# Exploring a minibinder against a ParB/Sulfiredoxin domain-containing protein

The target is a ParB/Sulfiredoxin domain-containing protein from Hyphomicrobiales.

Target sequence: MTTIILVNDIDSEKLEAVKSEMEKRGAPTIRAIDAGDHLIAVEGSHRLRAAEELGLAVNIEIVDVDGAVDLDTLDWDDNGWFDERIVSGREFIEGFTRNPFPAGQQVAEIEVA

Starting binder sequence: NEEAKKFLEEAKKILEDLKNGKISKEEARKAILIALKNVPGKSLLLAYNLIQSELYKRFKDNPKEMKEVYKIFFDAYEEAKQ

Here is the predicted structure of the unmutated complex.
Amino acid sequence: MTTIILVNDIDSEKLEAVKSEMEKRGAPTIRAIDAGDHLIAVEGSHRLRAAEELGLAVNIEIVDVDGAVDLDTLDWDDNGWFDERIVSGREFIEGFTRNPFPAGQQVAEIEVA
Amino acid sequence: NEEAKKFLEEAKKILEDLKNGKISKEEARKAILIALKNVPGKSLLLAYNLIQSELYKRFKDNPKEMKEVYKIFFDAYEEAKQ
């Protein structure tokens, strides 16, 4: 089991729809930053929660700390945490450690395929 | 990872005491800092991320207070990271 941080809050109706689709389509592929002893997802909060609840393994595509993260993945206003729409994985992690989460940081335990 | 999870259990008790008014914000900051110093540096970010999730759960209905408590824990994390 691997600890992964979700960056968006979970909407119950959306979660149930995502679970239904996942039962039909199988394991998701999710981009995440490797923070050493855990992962920080740059996308897929509902897909990750759904996979956790359904007991499905997930495929992780590692974003390098120098790789690009598109902030449009956030479904909340980052309130000026970042100066650009595209940041490095390192900048993404640092933004989240310096700032309170307006939407709340969430934690999942997943099996990586 | 076990160290971050052990920290989380200690930190939950501190948060509960803070929410219930048993300790002040300054007392909570000091207690969290001490607990964070027992976490190895490689696990410190995970410990911080775990407690951030618990802060949200407990304080989300009072955004002003939540912001204040987040700041306290961030300051403790930054000091522990040094």
């Amino acid at each position: 089991m691997t600890t992964i941080i979700l960056v968006n809050d979970i909407d119950s109706e959306k979660l149930e729809a995502v679970k239904s689709e996942m039962e039909k389509r199988g394991a998701p592929t999710i981009r995440a930053i490797d923070a050493g002893d855990h992962l920080i997802a740059v996308e897929g909060s509902h897909r990750l929660r759904a996979a956790e609840e359904l007991g499905l393994a997930v495929n992780i595509e590692i974003v390098d700390v120098d790789g690009a993260v598109d902030l449009d993945t956030l479904d909340w206003d980052d309130n000026g945490w970042f100066d650009e729409r595209i940041v490095s994985g390192r900048e993404f992690i640092e933004g989240f450690t310096r700032n309170p989460f307006p939407a709340g940081q969430q934690v999942a335990e997943i099996e990586v395929a | 990872n076990e160290e971050a999870k052990k920290f989380l259990e200690e930190a939950k008790k501190i948060l509960e005491d803070l929410k219930n008014g048993k300790i002040s914000k300054e007392e909570a900051r000091k207690a969290i800092l001490i607990a964070l110093k027992n976490v190895p540096g490689k696990s410190l970010l995970l410990a911080y991320n775990l407690i951030q999730s618990e802060l949200y759960k407990r304080f989300k209905d009072n955004p002003k207070e939540m912001k204040e408590v987040y700041k306290i824990f961030f300051d403790a994390y930054e000091e522990a990271k040094q």

All structures and binding outcomes here are computed predictions, not laboratory measurements.

## Leu50Met

Q: Is any binding penalty predicted from Leu50Met, in the binder's third helix?

A: Yes, a penalty. Leu50 rests against the target's Val107, whereas the methionine candidate cannot be placed reliably. A flexible, unbranched side chain may fit this spot less snugly. The starting sequence remains the working design.

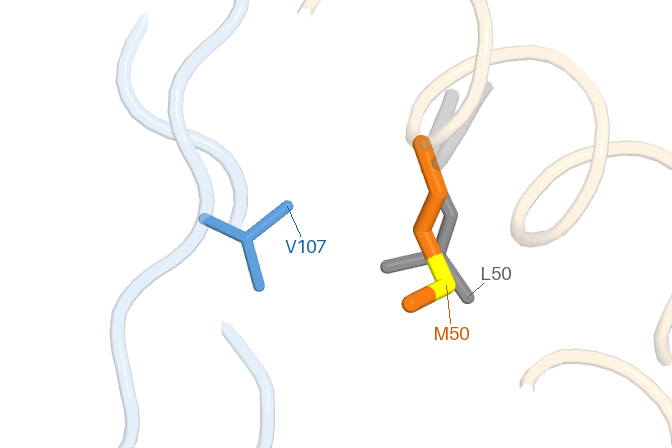
Leu50Met beside target Val107, with the old side chain gray, the new one orange and target residues blue. Only one of the repeated predictions is pictured each time, with dashes for its possible hydrogen bonds; the text goes by what most predictions agree on, which may be fewer bonds.

## Lys42Leu/Leu45Asp/Leu46Met

Q: Does Lys42Leu/Leu45Asp/Leu46Met, in helix 3, reduce predicted affinity?

A: Yes, it does, so the working design stands. Originally, Lys42 grazes target Asp37, Leu45 meets target His38 and Thr97, and Leu46 meets target Asp37 and His38. The candidate's placement is uncertain. Burying a charge at 45 could be costly, but that substitution is not tested alone.

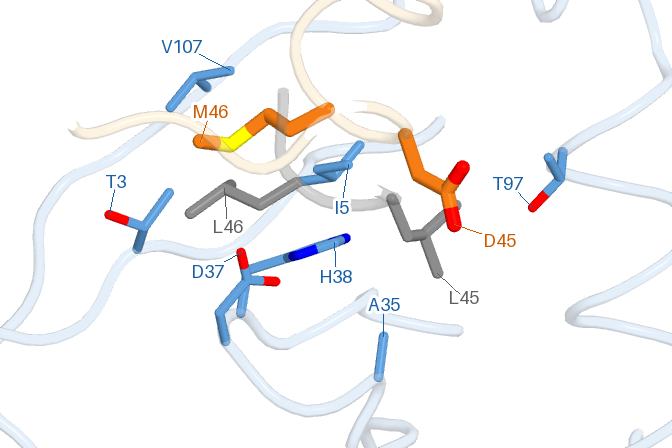
Leu45Asp and Leu46Met near target Asp37, His38 and Thr97.

## Leu45Phe/Leu46Ala/Asn49Met

Q: Is Leu45Phe/Leu46Ala/Asn49Met expected to help, hurt or be neutral?

A: It hurts in the prediction and is dropped. Besides resizing both leucines, it replaces Asn49, which touches target Ile5 and hydrogen-bonds to target His38. No dependable arrangement emerges, so either disturbed packing or lost polarity could be responsible.

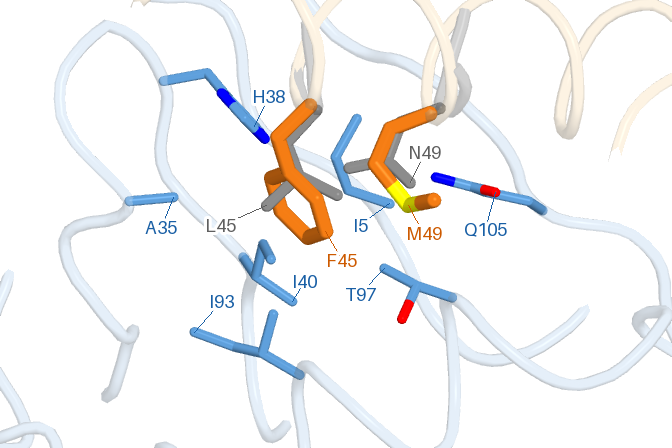
Leu45Phe and Asn49Met, overlaid on the earlier design's pose, near target Ile5, His38 and Thr97.

## Lys42Asn/Leu46Ser

Q: Were the binder to carry Lys42Asn/Leu46Ser, how would it fare?

A: Likely worse than the working design, which stays. The new contacts are uncertain. Lys42 only brushes target Asp37, so losing leucine's cover over target Asp37 and His38 seems the likelier cause, though the substitutions are not separated.

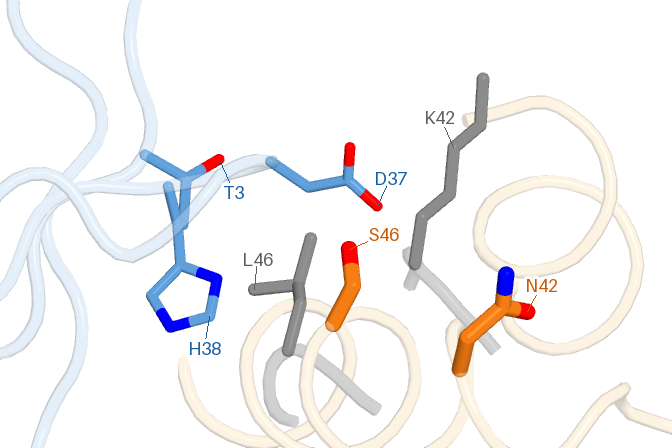
Lys42Asn/Leu46Ser near target Thr3, Asp37 and His38.

## Gln52Asn

Q: Does Gln52Asn, in helix 3, carry any predicted binding penalty?

A: None; it brings a predicted bonus and joins the working design. Gln52 leans on target Gln105, while the shorter asparagine only skims that residue and target Pro100. Binder Tyr56 gains packing against target Asp9, but the local contacts do not explain the improvement.

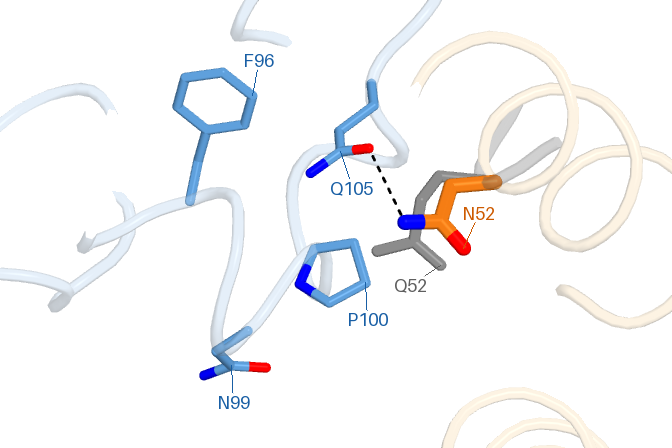
Gln52Asn near target Pro100 and Gln105.

## Asn1Tyr

Q: Does Asn1Tyr, in the binder's opening loop, lower its modelled affinity?

A: Yes, it lowers it, and Asn1 stays. The asparagine hydrogen-bonds to target Asp37; with tyrosine, no trustworthy complex appears. A small amide may suit that acidic neighbor better than a bulky ring.

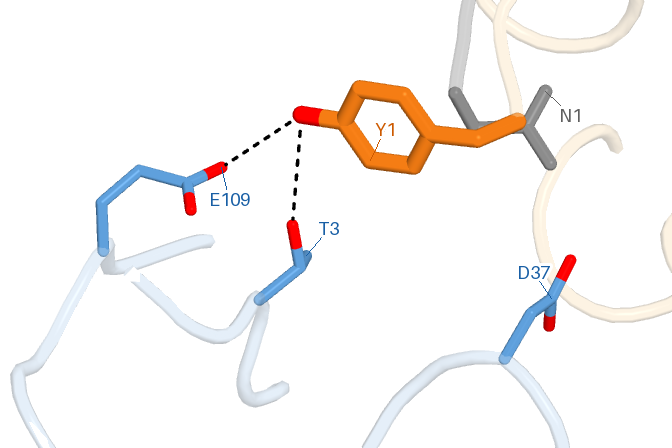
Asn1Tyr near target Thr3, Asp37 and Glu109.

## Asn49Ile

Q: How does Asn49Ile rate: helpful, harmful or neutral?

A: Very harmful to predicted binding, so it is discarded. Asn49 contacts target Ile5 and His38, while the candidate finds no convincing position. Isoleucine's side chain cannot hydrogen-bond to His38, which suggests that polarity matters here.

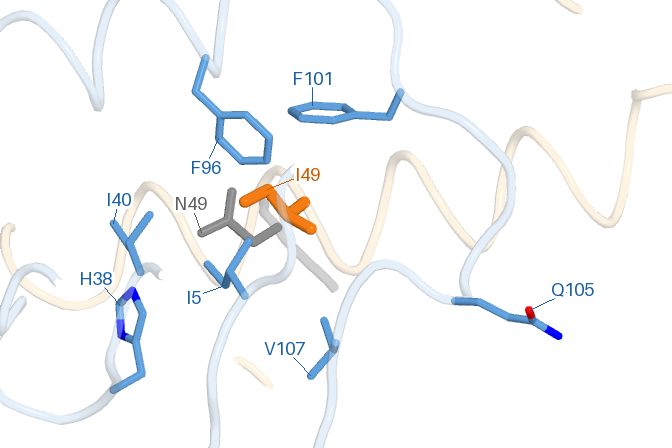
Asn49Ile near target Ile5, His38 and Gln105.

## Leu46Asn/Tyr56Asn

Q: How would a binder with Leu46Asn/Tyr56Asn, both in helix 3, compare with the working design?

A: Likely far worse, and neither is kept. Leu46 covers target Asp37 and His38, while Tyr56 lies against target Asp9 and Gly104 and hydrogen-bonds to the former. The candidate's contacts are unresolved, but asparagines probably offer too little nonpolar surface or reach.

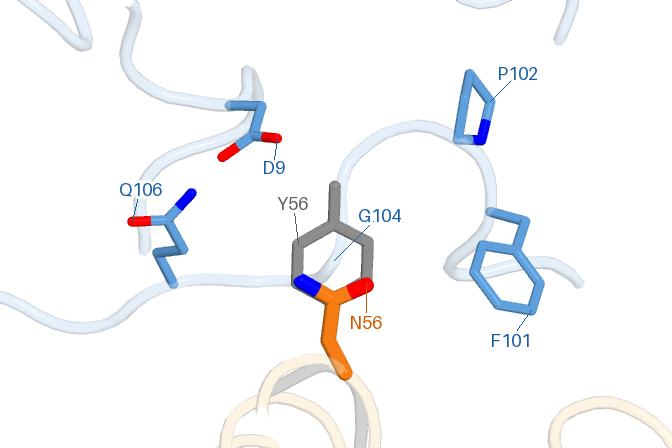
Tyr56Asn, overlaid on the earlier design's pose, near target Asp9 and Gly104.

## Tyr70His

Q: Any modelled binding penalty from Tyr70His, in helix 4?

A: None; the prediction shows a bonus, and His70 enters the working design. Histidine keeps tyrosine's contact with target Pro100 and adds target Phe101. The smaller ring may settle more easily against this loop.

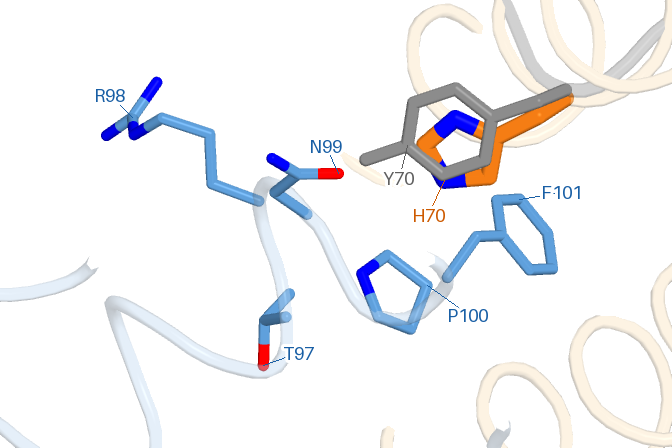
Tyr70His beside target Pro100 and Phe101.

## Asn49His/Phe74Ile/Glu78Asp

Q: Does Asn49His/Phe74Ile/Glu78Asp, spanning helices 3 and 4, reduce computed affinity?

A: No, it raises it, giving a new working design. His49 preserves the hydrogen bond to target His38, trading target Ile5 and Gln105 for packing against Phe96 and a hydrogen bond to Thr97. Phe74 rests on target Arg98, whereas Ile74 just grazes target Thr97; neither acid at 78 makes lasting contact.

Elsewhere, binder Pro63 gains target Phe101 as His70 loses it, Tyr48 loses its bond to target Thr97, and Ser53 leaves target Gln106. Histidine's polar ring plausibly helps, but the credit belongs to the set.

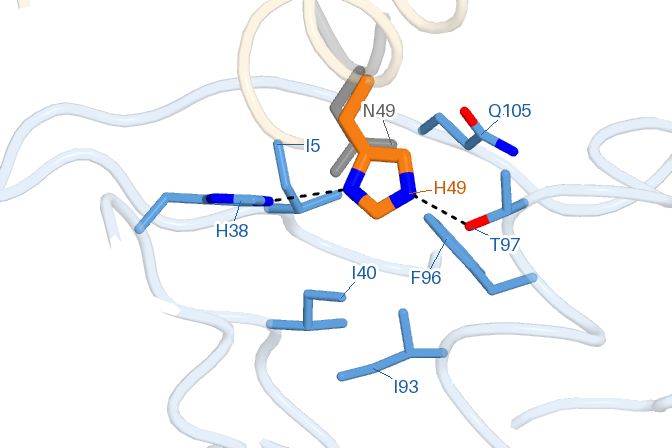
Asn49His among target His38, Phe96 and Thr97.

## His49Trp

Q: Should we expect His49Trp to help, hurt or change nothing?

A: It hurts predicted binding greatly, so His49 stays. Tryptophan still bonds to target His38 and spreads onto target Ile5, Ile40 and Gln105, but loses the Thr97 hydrogen bond. Binder Asn1, Ser53 and Pro63 also lose interactions. The larger ring may gain its contacts by displacing the rest of the binder.

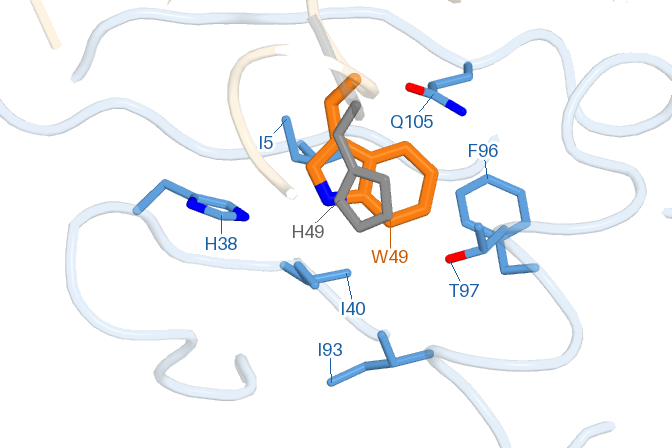
His49Trp among target Ile5, His38, Ile40 and Thr97.

## Leu50Ala/Pro63Ile

Q: Were Leu50Ala/Pro63Ile introduced, how would the binder fare?

A: Likely far worse, leaving the working design unchanged. Alanine scarcely reaches target Val107, and Ile63, in helix 4, gives up proline's contact with target Phe101. Binder His49 gains target Ile5, but Leu46 leaves target Asp37. Lost hydrophobic packing at either substituted site could explain the decline.

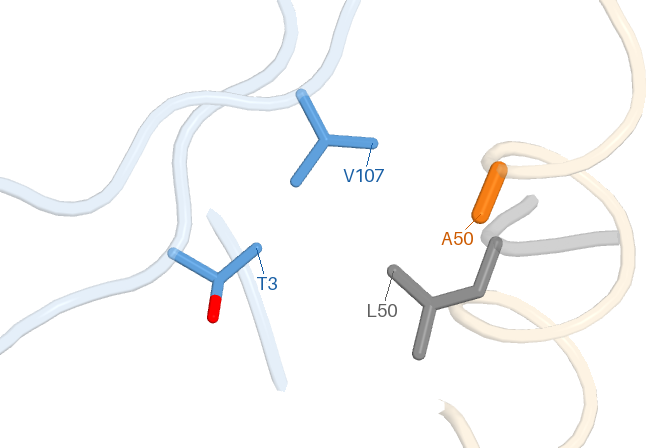
Leu50Ala near target Thr3 and Val107.

## Leu50Ile

Q: Is a binding penalty expected from Leu50Ile?

A: Yes, so Leu50 stays. Isoleucine hardly meets target Val107, and binder Asn1 loses its bond to target Asp37, although His49 gains target Ile5 and Ile40. Together with the methionine result, this suggests that leucine's shape matters beyond its hydrophobicity.

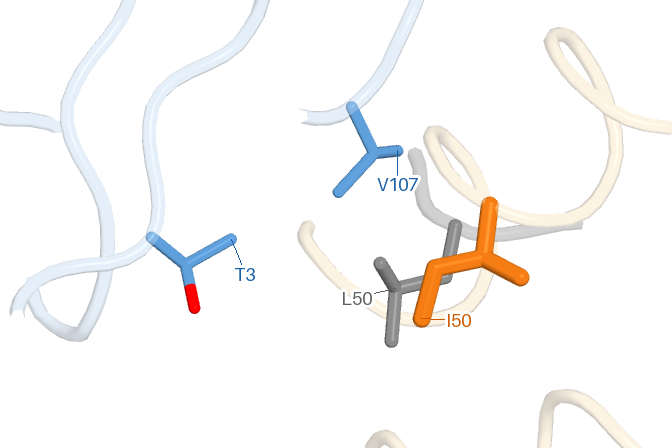
Leu50Ile near target Thr3 and Val107.

## Asn52Lys/Ser53Ile

Q: Does Asn52Lys/Ser53Ile, in helix 3, weaken predicted affinity?

A: No, it strengthens it, and both join the working design. Where Asn52 makes only glancing contacts, lysine lies along target Thr97 and hydrogen-bonds to target Gln105 and the backbones of Phe96 and Asn99. Ile53 exchanges serine's bond to the target Gln105 backbone for packing across target Ile5, Phe96, Gln105, Gln106 and Val107. Binder His49 also gains Ile5.

Lysine's amine suits backbone carbonyls, and isoleucine suits a largely nonpolar patch, so either or both may contribute.

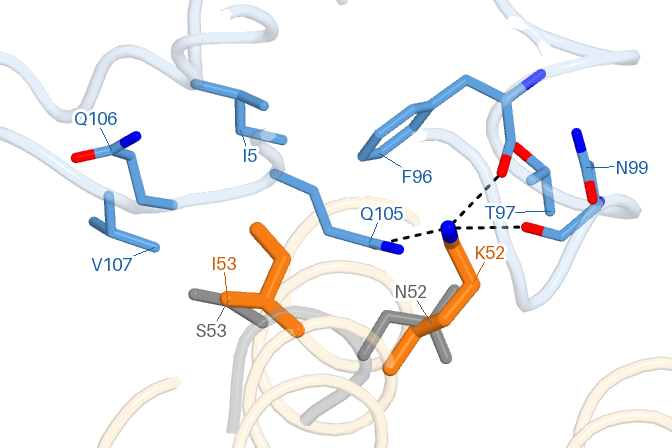
Asn52Lys/Ser53Ile near target Ile5, Phe96, Asn99, Gln105 and Val107.

## Met66Tyr

Q: How does Met66Tyr, in helix 4, rate: help, harm or neither?

A: It harms modelled binding and is set aside. Tyrosine retains methionine's packing against target Pro100 and Phe101 and adds a hydrogen bond to the Pro100 backbone. However, binder Lys52 and Tyr56 lose interactions with target Gln105, and His70 with target Arg98, which may outweigh the gain.

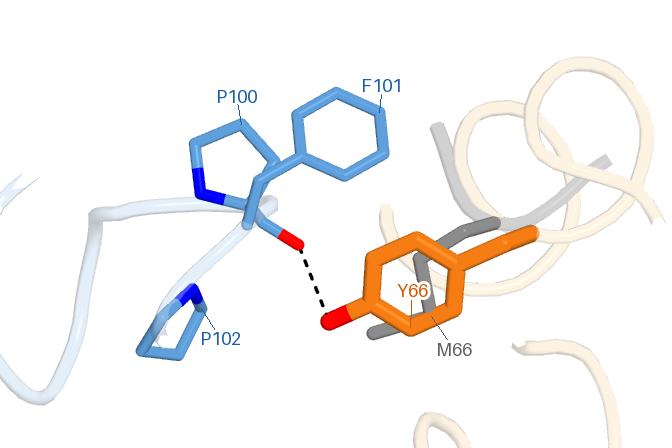
Met66Tyr beside target Pro100, Phe101 and Pro102.

## Phe73Leu

Q: With Phe73Leu, in helix 4, how would the binder compare?

A: Likely worse, so Phe73 remains. Neither side chain steadily touches the target. Binder Tyr48 and His70 gain contacts, but His49 and Lys52 lose packing against target Thr97, and Lys52 its bond to target Gln105. Phenylalanine may support the interface indirectly, through the binder's fold.

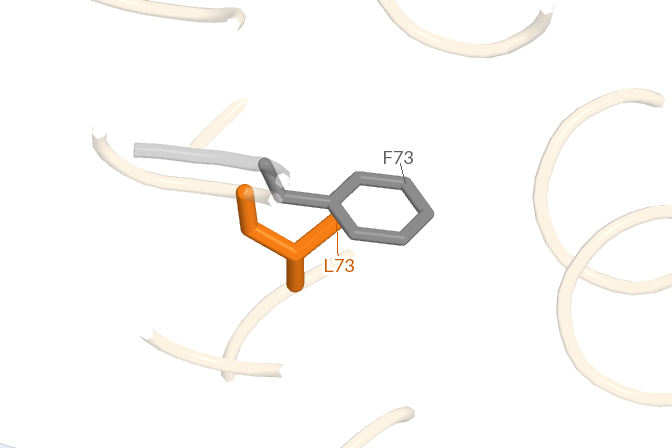
Phe73Leu, with no target residue near enough to draw.

## Ser43Tyr

Q: Any computed binding penalty from Ser43Tyr, in helix 3?

A: Yes, a large one, and Ser43 is retained. Serine's hydrogen bond to target Asp37 gives way to ring packing. Although binder Leu46 gains a backbone hydrogen bond with Asp37, Lys52 and Tyr56 lose interactions with target Gln105, and Ile53 with target Val107. The added bulk may shift the whole helix.

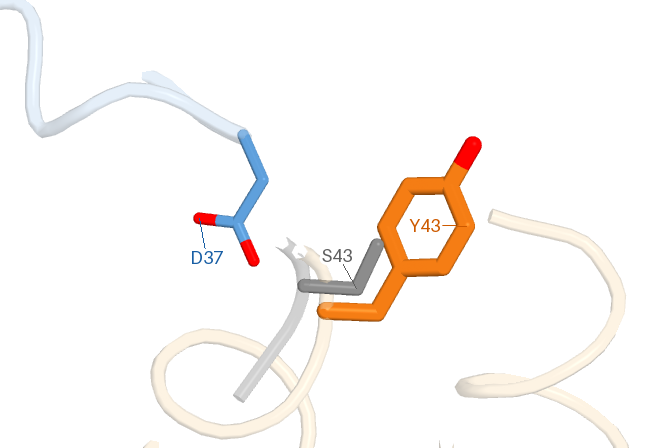
Ser43Tyr beside target Asp37.

## Met66Tyr/Phe73Leu

Q: Does combining the substitutions as Met66Tyr/Phe73Leu reduce expected affinity?

A: Yes, sharply, and the pair is dropped. Tyr66 keeps target Pro100 but swaps packing against target Phe101 for a bond to its backbone; position 73 still makes no lasting contact. Binder Tyr48 gains a bond to target Thr97, while His49 and Lys52 suffer the same losses as with Phe73Leu alone. The individual penalties appear to accumulate.

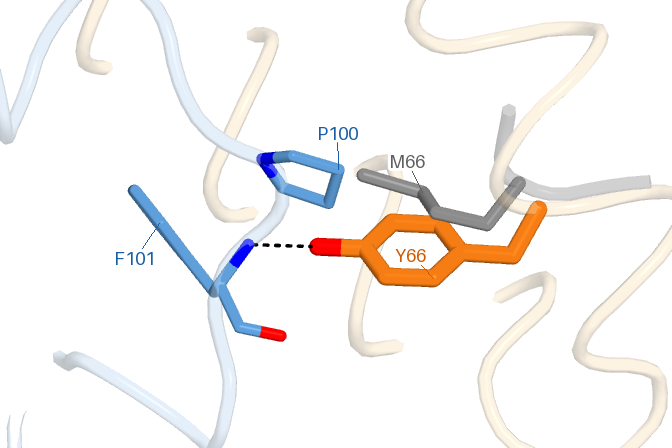
Met66Tyr beside target Pro100 and Phe101.

## What this target wants from a binder

The best design carries Asn49His/Gln52Lys/Ser53Ile/Tyr70His/Phe74Ile/Glu78Asp. It is predicted to bind far better than the start, with a confidently modelled interface.

Final sequence: NEEAKKFLEEAKKILEDLKNGKISKEEARKAILIALKNVPGKSLLLAYHLIKIELYKRFKDNPKEMKEVHKIFIDAYDEAKQ

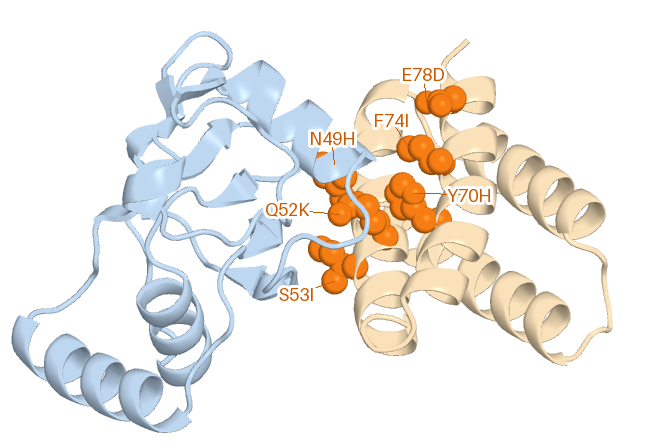
The whole final complex, with the target pale blue, the binder pale orange and side chains that differ from the start as orange spheres.

The predictions favor an interface carried by binder helix 3. Its polar positions suit a small hydrogen-bonding serine at 43 for target Asp37, a compact polar ring at 49 for target His38 and Thr97, and a long donor at 52 for the target backbone at Phe96 and Asn99. Its packing comes from leucines at 45 and 46 by target His38, leucine at 50 on target Val107, isoleucine at 53 by target Ile5 and Phe96, and tyrosines at 48 and 56 on target Thr97 and Gln105.

On helix 4, they favor Pro63, Met66 and His70 against the target's loop around Pro100 and Phe101, with Phe73 retained. The final model also pairs binder Asp78 with target Arg98 and binder Lys5 with target Glu109 in salt bridges, though neither is tested alone.

The predictions disfavor bulky rings at 1, 43 and 66, isoleucine or tryptophan at 49, and every tested replacement of the interface leucines, although 45 and 46 change only in combinations. Overall, they favor side chains that fit their own site without costing more elsewhere in the interface.